The target is a tail fiber assembly protein.

Target sequence: MQLSFFNFTEYNPQRTAETLPLIKQGVVFIKDNNGNDWRKLAKELAKNKELVHYIVVDKYNAVAAYANDPTLLFPVNCDLYIVESVPVDKFADCYYEWSYVNGKFVKHSELQKVIAEERLQEEQAWVEGQLDTEEDEERIIALHKFRADLLLLVMSDAPHIDWPVRP

Starting minibinder: MSSRAVAELVAFRLRSGRMVFVLIFFDDDGTVSAEPVGGYDKLSPEEKEDLETLARDYLEERARR

Modelled complex:
């Protein structure tokens, strides 16, 4: 069974007998986009022993944290997912090594490679379109060099790729 | 022998505006302790003093339970 809670952001809780001591102690409060306070939510989730795998996913889809006990997590500016399985043993040691996209784990480096490959296809389409209509010989030479430079890129180096500049 | 069987993660807002995380441990004998996580060494001396005060006040309040 998979549960999800989205976009935990910091907020100022209502001052009550319960919250006032915590506010005075400088405790940070966060809530999801439905108004669920994390401190309360985590304690409630922890009561359900069937919920075992908690992942914190940042806005770039990287798994920033993992625990079996949600009270050990603080998903500020992140989403929280409860998943049925994780891709490897000792997943708590895998900070930012995995991405979680559309219900699936992929190696974070593999996701960056896919994004780079899509950008490469876009740049290749752009330069071909320019060459179809360009008449200035100096720019045609620059466009051919740009196209050749694209072919030398290594997509496994993503996200650290030295993209040539469009002429 | 005591054990740190239960822990929780708490975030504190320092006077500097920085958010820091502290693991709170609850020992079987009722002792409560705290360990900062991630980035503690990068805090200024003033920030470290502020965090220690906040964590100590938190622990004292929790220990009364």
């Amino acid at each position: 069974m998979q549960l999800s809670f989205f976009n935990f952001t910091e907020y100022n809780p209502q001052r009550t007998a319960e919250t006032l001591p915590l506010i005075k102690q400088g405790v940070v409060f966060i809530k999801d986009n439905n108004g669920n306070d994390w401190r309360k939510l985590a304690k409630e989730l922890a009561k359900n022993k069937e919920l075992v795998h908690y992942i914190v996913v940042d806005k770039y889809n990287a798994v920033a944290a993992y625990a079996n006990d949600p009270t050990l997590l603080f998903p500020v500016n992140c989403d929280l997912y409860i998943v049925e399985s994780v891709p490897v043993d000792k997943f708590a040691d895998c900070y930012y090594e995995w991405s979680y996209v559309n219900g699936k784990f992929v190696k974070h480096s593999e996701l960056q490679k896919v994004i780079a490959e899509e950008r490469l296809q876009e740049e290749q389409a752009w330069v071909e379109g320019q060459l179809d209509t360009e008449e200035d010989e100096e720019r045609i030479i620059a466009l051919h060099k740009f196209r050749a430079d694209l072919l030398l890129l290594v997509m496994s180096d993503a996200p650290h790729i030295d993209w040539p500049v469009r002429p | 022998m005591s054990s740190r069987a239960v822990a929780e993660l708490v975030a504190f807002r320092l006077r500097s505006g920085r958010m820091v995380f502290v693991l709170i441990f609850f020992d079987d004998d009722g002792t409560v302790s705290a360990e900062p996580v991630g980035g503690y060494d990068k805090l200024s001396p003033e920030e470290k003093e502020d965090l220690e005060t906040l964590a100590r006040d938190y622990l004292e309040e929790r220990a009364r339970r």

All structures and binding effects here are computed estimates that only experiments could confirm.

## Round 1: Leu9 and Arg62

Problem: Predict which way mutating the binder's Leu9 to Ala and Arg62 to Tyr shifts affinity.

Solution: Neither way; predicted affinity is about the same, so the starting design remains the incumbent. Leu9, on the binder's first strand, forms a backbone hydrogen bond with the target's Thr71 and rests against its Leu72, Leu73 and Phe74. Alanine keeps only the bond and the Leu72 contact, suggesting that the backbone matters more here than side-chain bulk. Position 62, on the helix, makes no lasting contact in either form.

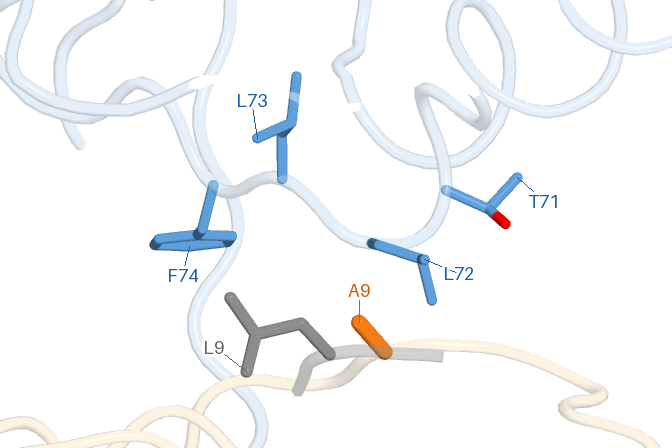
Leu9 to Ala beside the target's Thr71, Leu72, Leu73 and Phe74, with the old side chain gray, the new one orange and target residues blue. These views use one predicted model apiece and draw its polar contacts as dashes; some don't hold up in repeat predictions, and the text doesn't count them.

## Round 2: Glu8 and Val10

Problem: Does mutating the binder's Glu8 to Pro and Val10 to Ala leave affinity intact?

Solution: No, predicted affinity drops sharply, and the variant has no reliable bound structure. In the incumbent, Glu8 grazes the target's Thr71 and Leu72, while Val10 leans on its Val27. Proline lacks a backbone NH and tends to distort strands, and alanine offers less nonpolar surface, so either could be responsible.

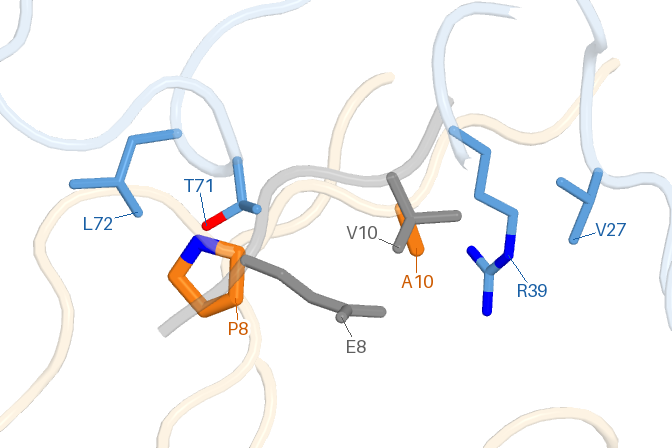
Glu8 to Pro and Val10 to Ala, laid onto the earlier pose near the target's Val27, Arg39, Thr71 and Leu72.

## Round 3: Leu9 and Phe12

Problem: Could you tell me whether a binder with Leu9 to Ile and Phe12 to Thr loses or gains affinity against the incumbent?

Solution: It is predicted to lose affinity, and its placement becomes uncertain. Isoleucine branches closer to the backbone, which may fit poorly beside the target's Leu72. Threonine, further along the strand, removes the ring that covers the target's Val27. The two effects cannot be separated.

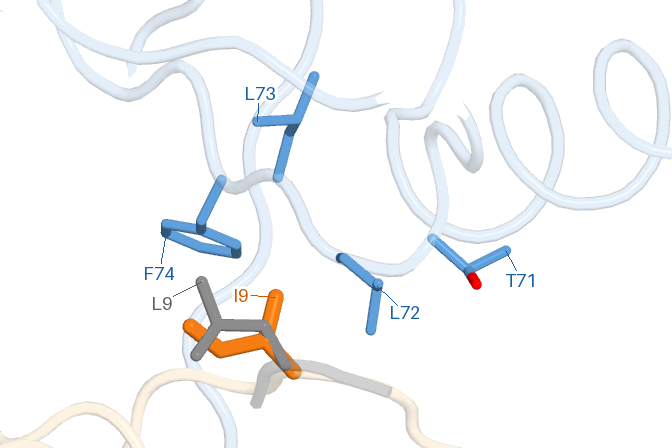
Leu9 to Ile beside the target's Thr71, Leu72, Leu73 and Phe74.

## Round 4: Phe12 and Leu23

Problem: Should the binder with Phe12 to Tyr and Leu23 to Lys be considered a gain-of-binding variant?

Solution: No, it loses binding in the prediction. Tyr12 still meets the target's Val27, but the binder's Tyr58 no longer does, perhaps because the added hydroxyl disturbs their shared packing. On the second strand, Lys23 gives up leucine's faint contact with the target's Leu72, which could also contribute.

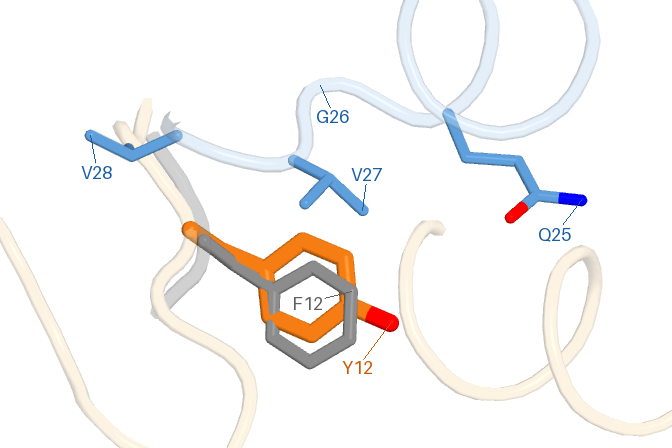
Phe12 to Tyr near the target's Gln25, Gly26, Val27 and Val28.

## Round 5: Arg13 and Glu61

Problem: I only have budget for variants that improve binding. Does Arg13 to Tyr with Glu61 to Asn qualify?

Solution: It doesn't; predicted binding falls steeply, with no dependable pose. The binder's Arg13, on the first strand, forms a salt bridge with the target's Glu10 and a backbone hydrogen bond with its Gly26. Tyrosine cannot supply the positive charge. That is the likelier cause, since the binder's Glu61 only brushes the target's Gln25.

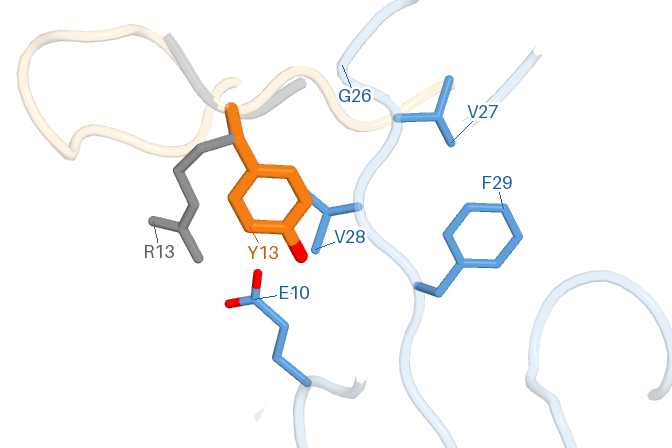
Arg13 to Tyr, laid onto the earlier pose near the target's Glu10, Gly26, Val27 and Val28.

## Round 6: Leu9 and Phe21

Problem: Which way does affinity move when the binder's Leu9 goes to Trp and Phe21 to Val?

Solution: Downward; expected affinity is far lower, and no convincing complex emerges. In the incumbent, both residues touch the target's Phe74, from neighboring strands. Tryptophan may be too bulky for leucine's space, while valine may be too short to replace the aromatic contact.

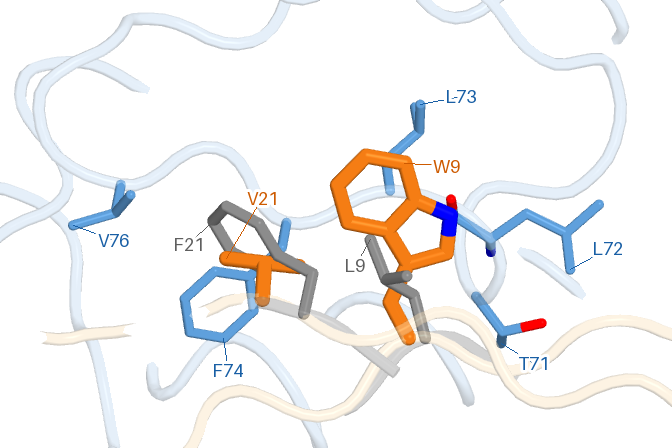
Leu9 to Trp and Phe21 to Val near the target's Leu72, Leu73, Phe74 and Val76.

## Round 7: Val6 and Arg15

Problem: Is affinity preserved when the binder's Val6 becomes Arg and Arg15 becomes Lys?

Solution: Predicted affinity actually increases, and this variant becomes the incumbent. Neither position, on the first strand and in a loop respectively, holds onto the target before or after. Elsewhere, the binder's Ala7 gains a backbone hydrogen bond to the target's Thr71, and its Glu61 meets the target's Pro21. The benefit seems indirect, and the contacts don't reveal which mutation causes it.

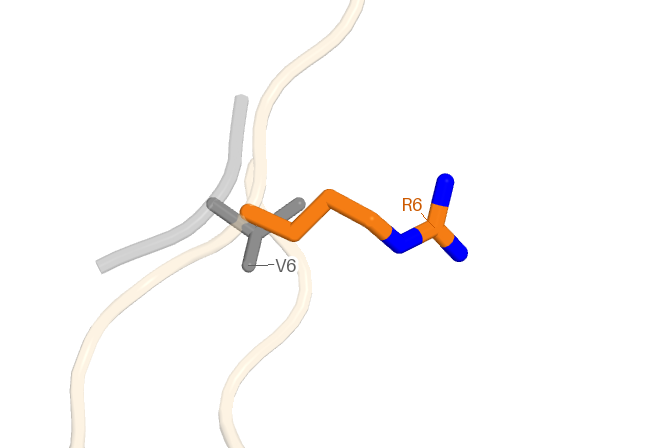
Val6 to Arg, with no target residue close enough to be drawn.

## Round 8: Met1 and Tyr58

Problem: Relative to the incumbent, does a binder with Met1 to Gly and Tyr58 to Phe lose or gain affinity?

Solution: It gains predicted affinity, and both mutations carry forward. Position 1 stays clear of the target. On the helix, Phe58 lies against the target's Leu22, Gln25 and Val27, just as tyrosine does. A ring without a hydroxyl may suit this largely nonpolar patch, but the unchanged contacts leave the gain unexplained.

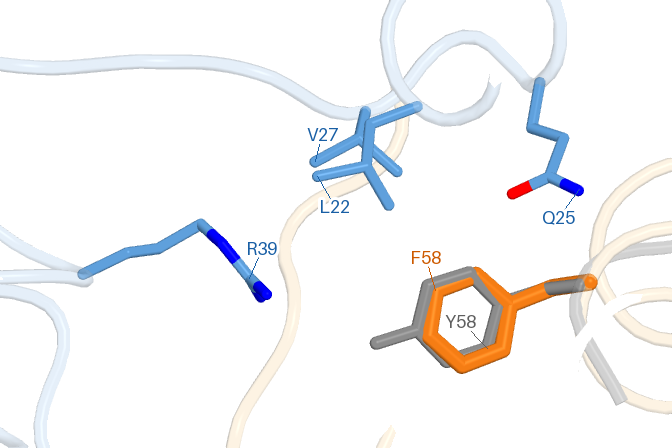
Tyr58 to Phe among the target's Leu22, Gln25, Val27 and Arg39.

## Round 9: Glu8 and Leu9

Problem: Do Glu8 to His and Leu9 to Phe make the binder a gain-of-binding variant?

Solution: No, computed binding is much weaker and the pose is unreliable. In the current incumbent, Glu8 forms a salt bridge with the target's Arg39, which histidine has no negative charge to maintain. Phenylalanine may also crowd the target's Leu72 and Leu73, where leucine fits.

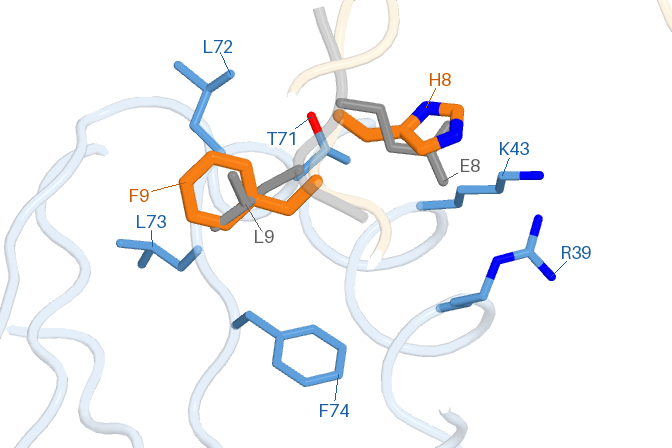
Glu8 to His and Leu9 to Phe near the target's Arg39, Thr71, Leu72 and Leu73.

## Round 10: Leu9 and Val10

Problem: If only improved binders are worth making, does Leu9 to Lys with Val10 to Ile qualify?

Solution: It doesn't; predicted binding is flat, and the incumbent stays. The binder's Lys9 keeps the backbone bond to the target's Thr71 and touches Leu72, Leu73 and Phe74, its flexible carbon chain presumably standing in for leucine. Ile10 loses the target's Val27, while the binder's Phe21 picks up the target's Val76. These changes may offset each other.

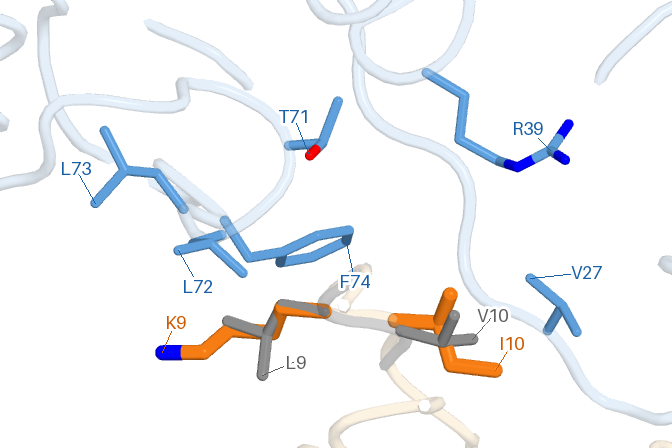
Leu9 to Lys and Val10 to Ile near the target's Val27, Thr71, Leu72, Leu73 and Phe74.

## Round 11: Leu9 and Met19

Problem: Predict how Leu9 to Ile and Met19 to Gln in the binder shift affinity.

Solution: Downward; affinity likely drops a long way. Ile9 retains the target's Thr71 and Leu72 but loses Leu73. Met19, on the second strand, spans the target's Val28 and Val76, whereas polar glutamine reaches only Val28. Alanine at position 9 sheds Leu73 without apparent harm, which points toward Gln19, although isoleucine's shape remains a suspect.

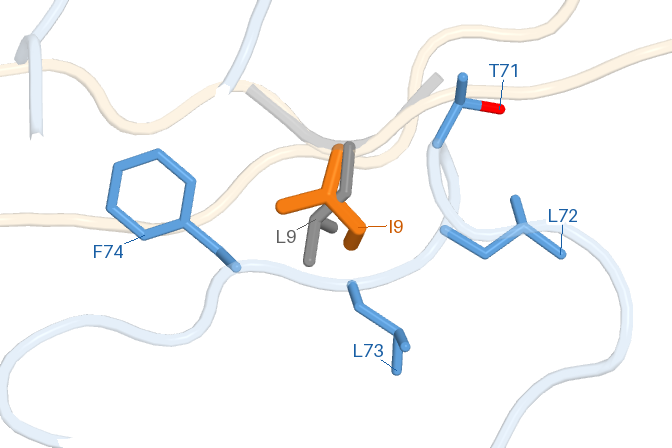
Leu9 to Ile against the target's Thr71, Leu72, Leu73 and Phe74.

## Round 12: Ala7 and Phe12

Problem: Does the binder keep its affinity with Ala7 to Gly and Phe12 to Gln?

Solution: No, modelled affinity drops heavily. Gly7 loses the backbone bond to the target's Thr71, perhaps because glycine loosens the strand. Gln12 leaves the target's Val27 to touch Gly26 and hydrogen bond with the Gln25 backbone. The binder's Val10 and Phe58 also lose Val27, and Phe58 loses the target's Leu22. The new polar bond looks like poor compensation for a hydrophobic cluster.

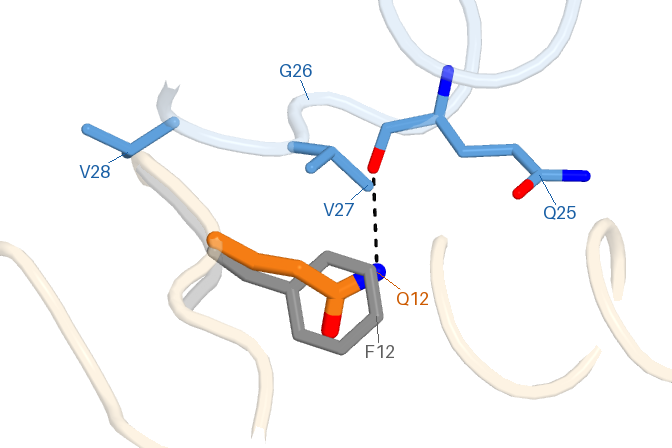
Phe12 to Gln near the target's Gln25, Gly26, Val27 and Val28.

## Round 13: Phe12 and Glu61

Problem: Would you tell me whether Phe12 to Tyr with Glu61 to Asn costs or gains the binder affinity?

Solution: It costs a great deal of predicted affinity. Tyr12 keeps the target's Val27, but the binder's residue 58 loses it, as in round 4. The repetition suggests that the hydroxyl disrupts this cluster. Asn61, shorter than glutamate, also pulls back to the fringe of the target's Gln25.

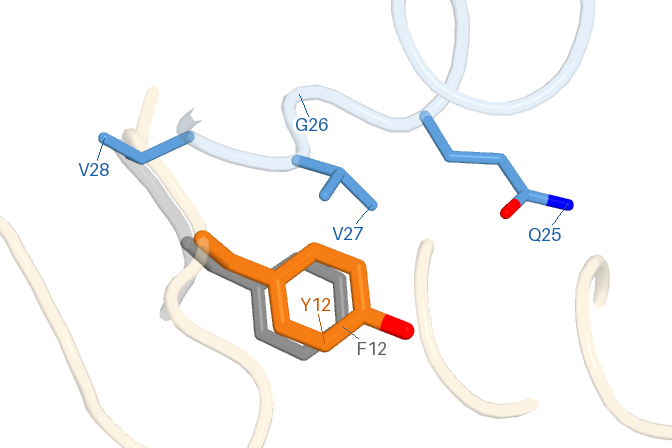
Phe12 to Tyr beside the target's Gln25, Gly26, Val27 and Val28.

## Round 14: Leu23 and Phe58

Problem: Should Leu23 to Phe with Phe58 to Leu count as a gain of binding?

Solution: No, the prediction is a large loss. The binder's Phe23 makes firmer contact with the target's Leu72, but Leu58 loses the target's Leu22 and Val27 and only skims Gln25. Hydrophobicity alone seems insufficient at position 58, where an aromatic ring provides reach and breadth.

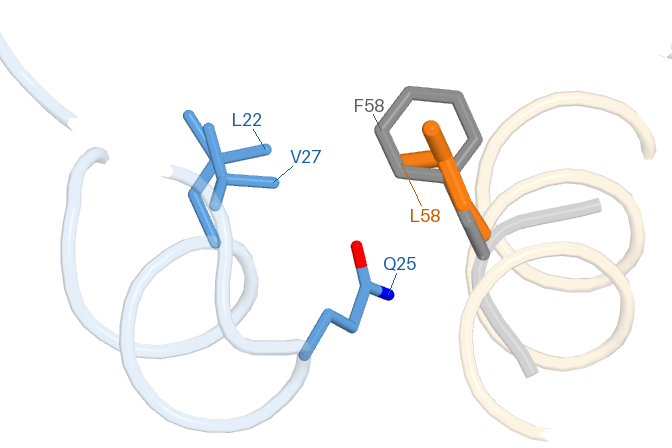
Phe58 to Leu near the target's Leu22, Gln25 and Val27.

## Round 15: Met19 and Glu61

Problem: My budget covers only stronger binders. Does Met19 to Val with Glu61 to Gln make the cut?

Solution: It doesn't; predicted binding goes down. The binder's Val19 touches the target's Val28 but misses Val76, as glutamine does in round 11, suggesting that this spot needs both length and nonpolar character. Gln61 also loosens the helix's contact with the target's Gln25.

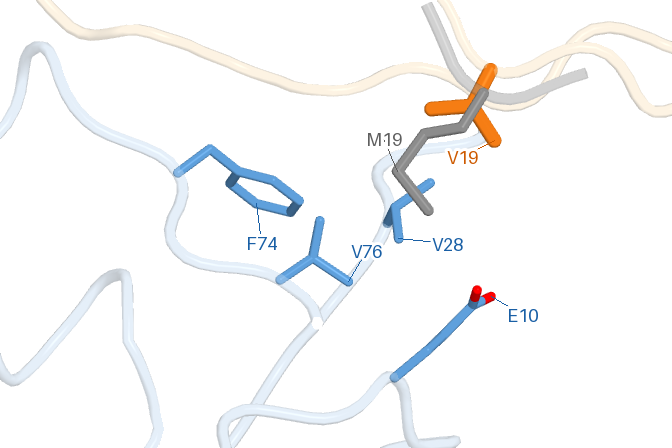
Met19 to Val near the target's Glu10, Val28, Phe74 and Val76.

## Round 16: Ala11 and Phe21

Problem: In which direction do Ala11 to His and Phe21 to His move the binder's affinity?

Solution: Steeply downward in the prediction, with no trustworthy pose. Ala11, on the first strand, pairs its backbone with the target's Val28 and tucks its methyl against Val28 and Phe74. Histidine probably overfills that space, and at position 21 it brings a more polar ring to the target's Phe74.

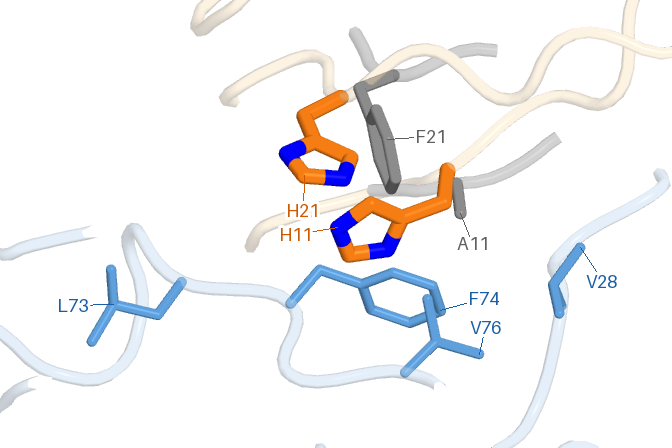
Ala11 to His and Phe21 to His near the target's Val28, Leu73, Phe74 and Val76.

## Round 17: Glu61 and Arg62

Problem: Do Glu61 to Tyr and Arg62 to Gln leave the binder's affinity intact?

Solution: Predicted affinity in fact rises, making this the new incumbent. Position 61 trades contact with the target's Gln25 for its Pro21, and aromatic rings often stack well on proline. Gln62 lightly touches the target's Leu22, where arginine has no stable contact. Either could contribute.

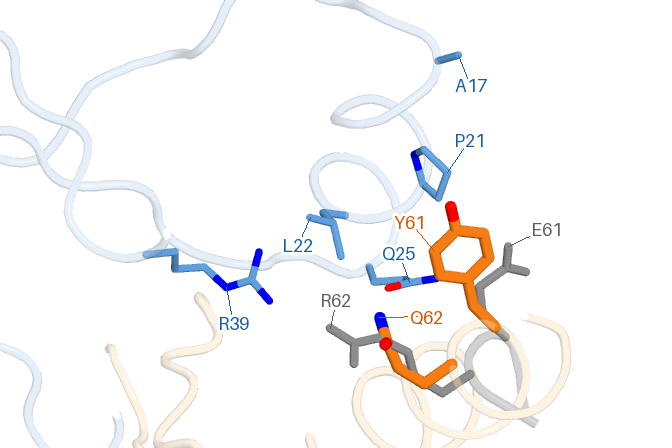
Glu61 to Tyr and Arg62 to Gln near the target's Ala17, Pro21, Leu22 and Gln25.

## Round 18: Phe58 and Tyr61

Problem: Against the incumbent, does a binder with Phe58 to Tyr and Tyr61 to Asp lose or gain affinity?

Solution: Neither; computed affinity is about level, so the incumbent stays. Tyr58 keeps the target's Leu22, Gln25 and Val27, suggesting that either ring serves. Asp61 exchanges the target's Pro21 for a hydrogen bond to Gln25, apparently another workable way to engage that helix.

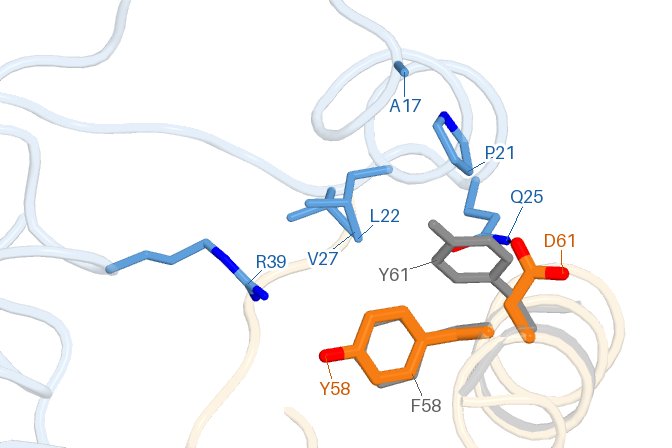
Phe58 to Tyr and Tyr61 to Asp near the target's Pro21, Leu22, Gln25 and Val27.

## Round 19: Ala11 and Phe58

Problem: Is the binder with Ala11 to Lys and Phe58 to Ser a gain-of-binding variant?

Solution: No, it loses much of its expected binding and cannot be placed with confidence. Lysine would push a long, charged side chain into alanine's snug spot by the target's Val28 and Phe74. Serine removes the ring covering the target's Leu22 and Val27. Either change could be enough.

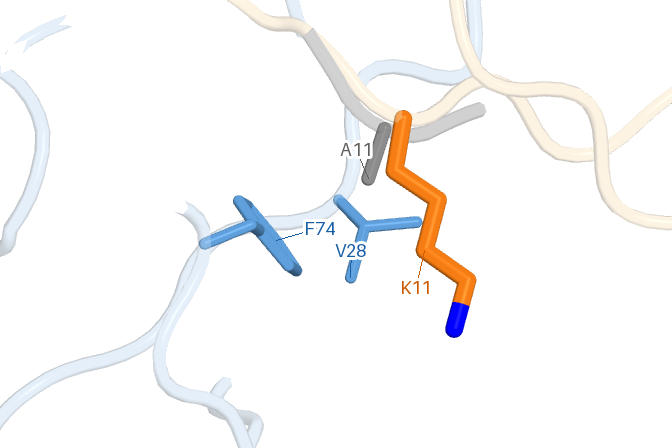
Ala11 to Lys beside the target's Val28 and Phe74.

## What the target wants

The best design comes from round 17 and carries Met1 to Gly, Val6 to Arg, Arg15 to Lys, Tyr58 to Phe, Glu61 to Tyr and Arg62 to Gln. It is predicted to bind far better than the starting design, with a confidently modelled interface.

Final sequence: GSSRARAELVAFRLKSGRMVFVLIFFDDDGTVSAEPVGGYDKLSPEEKEDLETLARDFLEYQARR

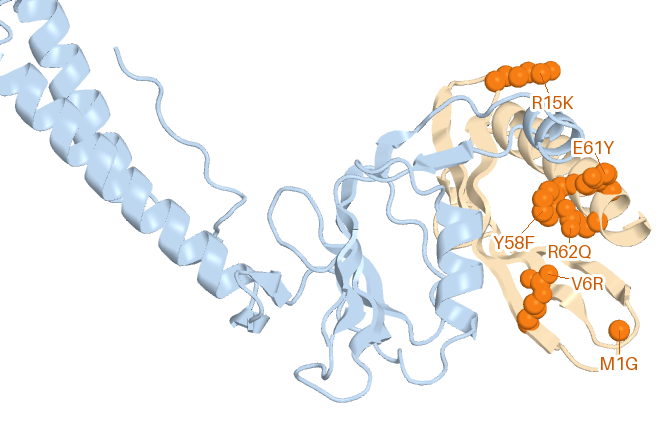
The final complex, with the target pale blue, the binder pale orange and side chains that differ from the start as orange spheres.

Because the mutations come in pairs, preferences at single positions are inferences. The predictions favor a binder strand anchored by backbone hydrogen bonds, from Ala7 and Leu9 to the target's Thr71, Ala11 to its Val28, and Arg13 to its Gly26. Salt bridges flank this stretch, joining the binder's Glu8 to the target's Arg39 and the binder's Arg13 to the target's Glu10.

Around the target's Val28, Phe74 and Val76, they favor a small Ala11, a long nonpolar Met19 and an aromatic Phe21. Around its Val27, they favor Val10, Phe12 and either Phe or Tyr at 58. The binder's Leu54 rests on the target's Gln25, and position 61 can use Tyr against the target's Pro21 or Asp against Gln25. Position 9 accepts Leu, Ala or Lys.

The predictions argue against proline or glycine in the pairing strand, losing either salt bridge, Ile or aromatics at 9, larger residues at 11, hydroxyls or amides at 12, short or polar residues at 19 and 21, and giving up the ring at 58.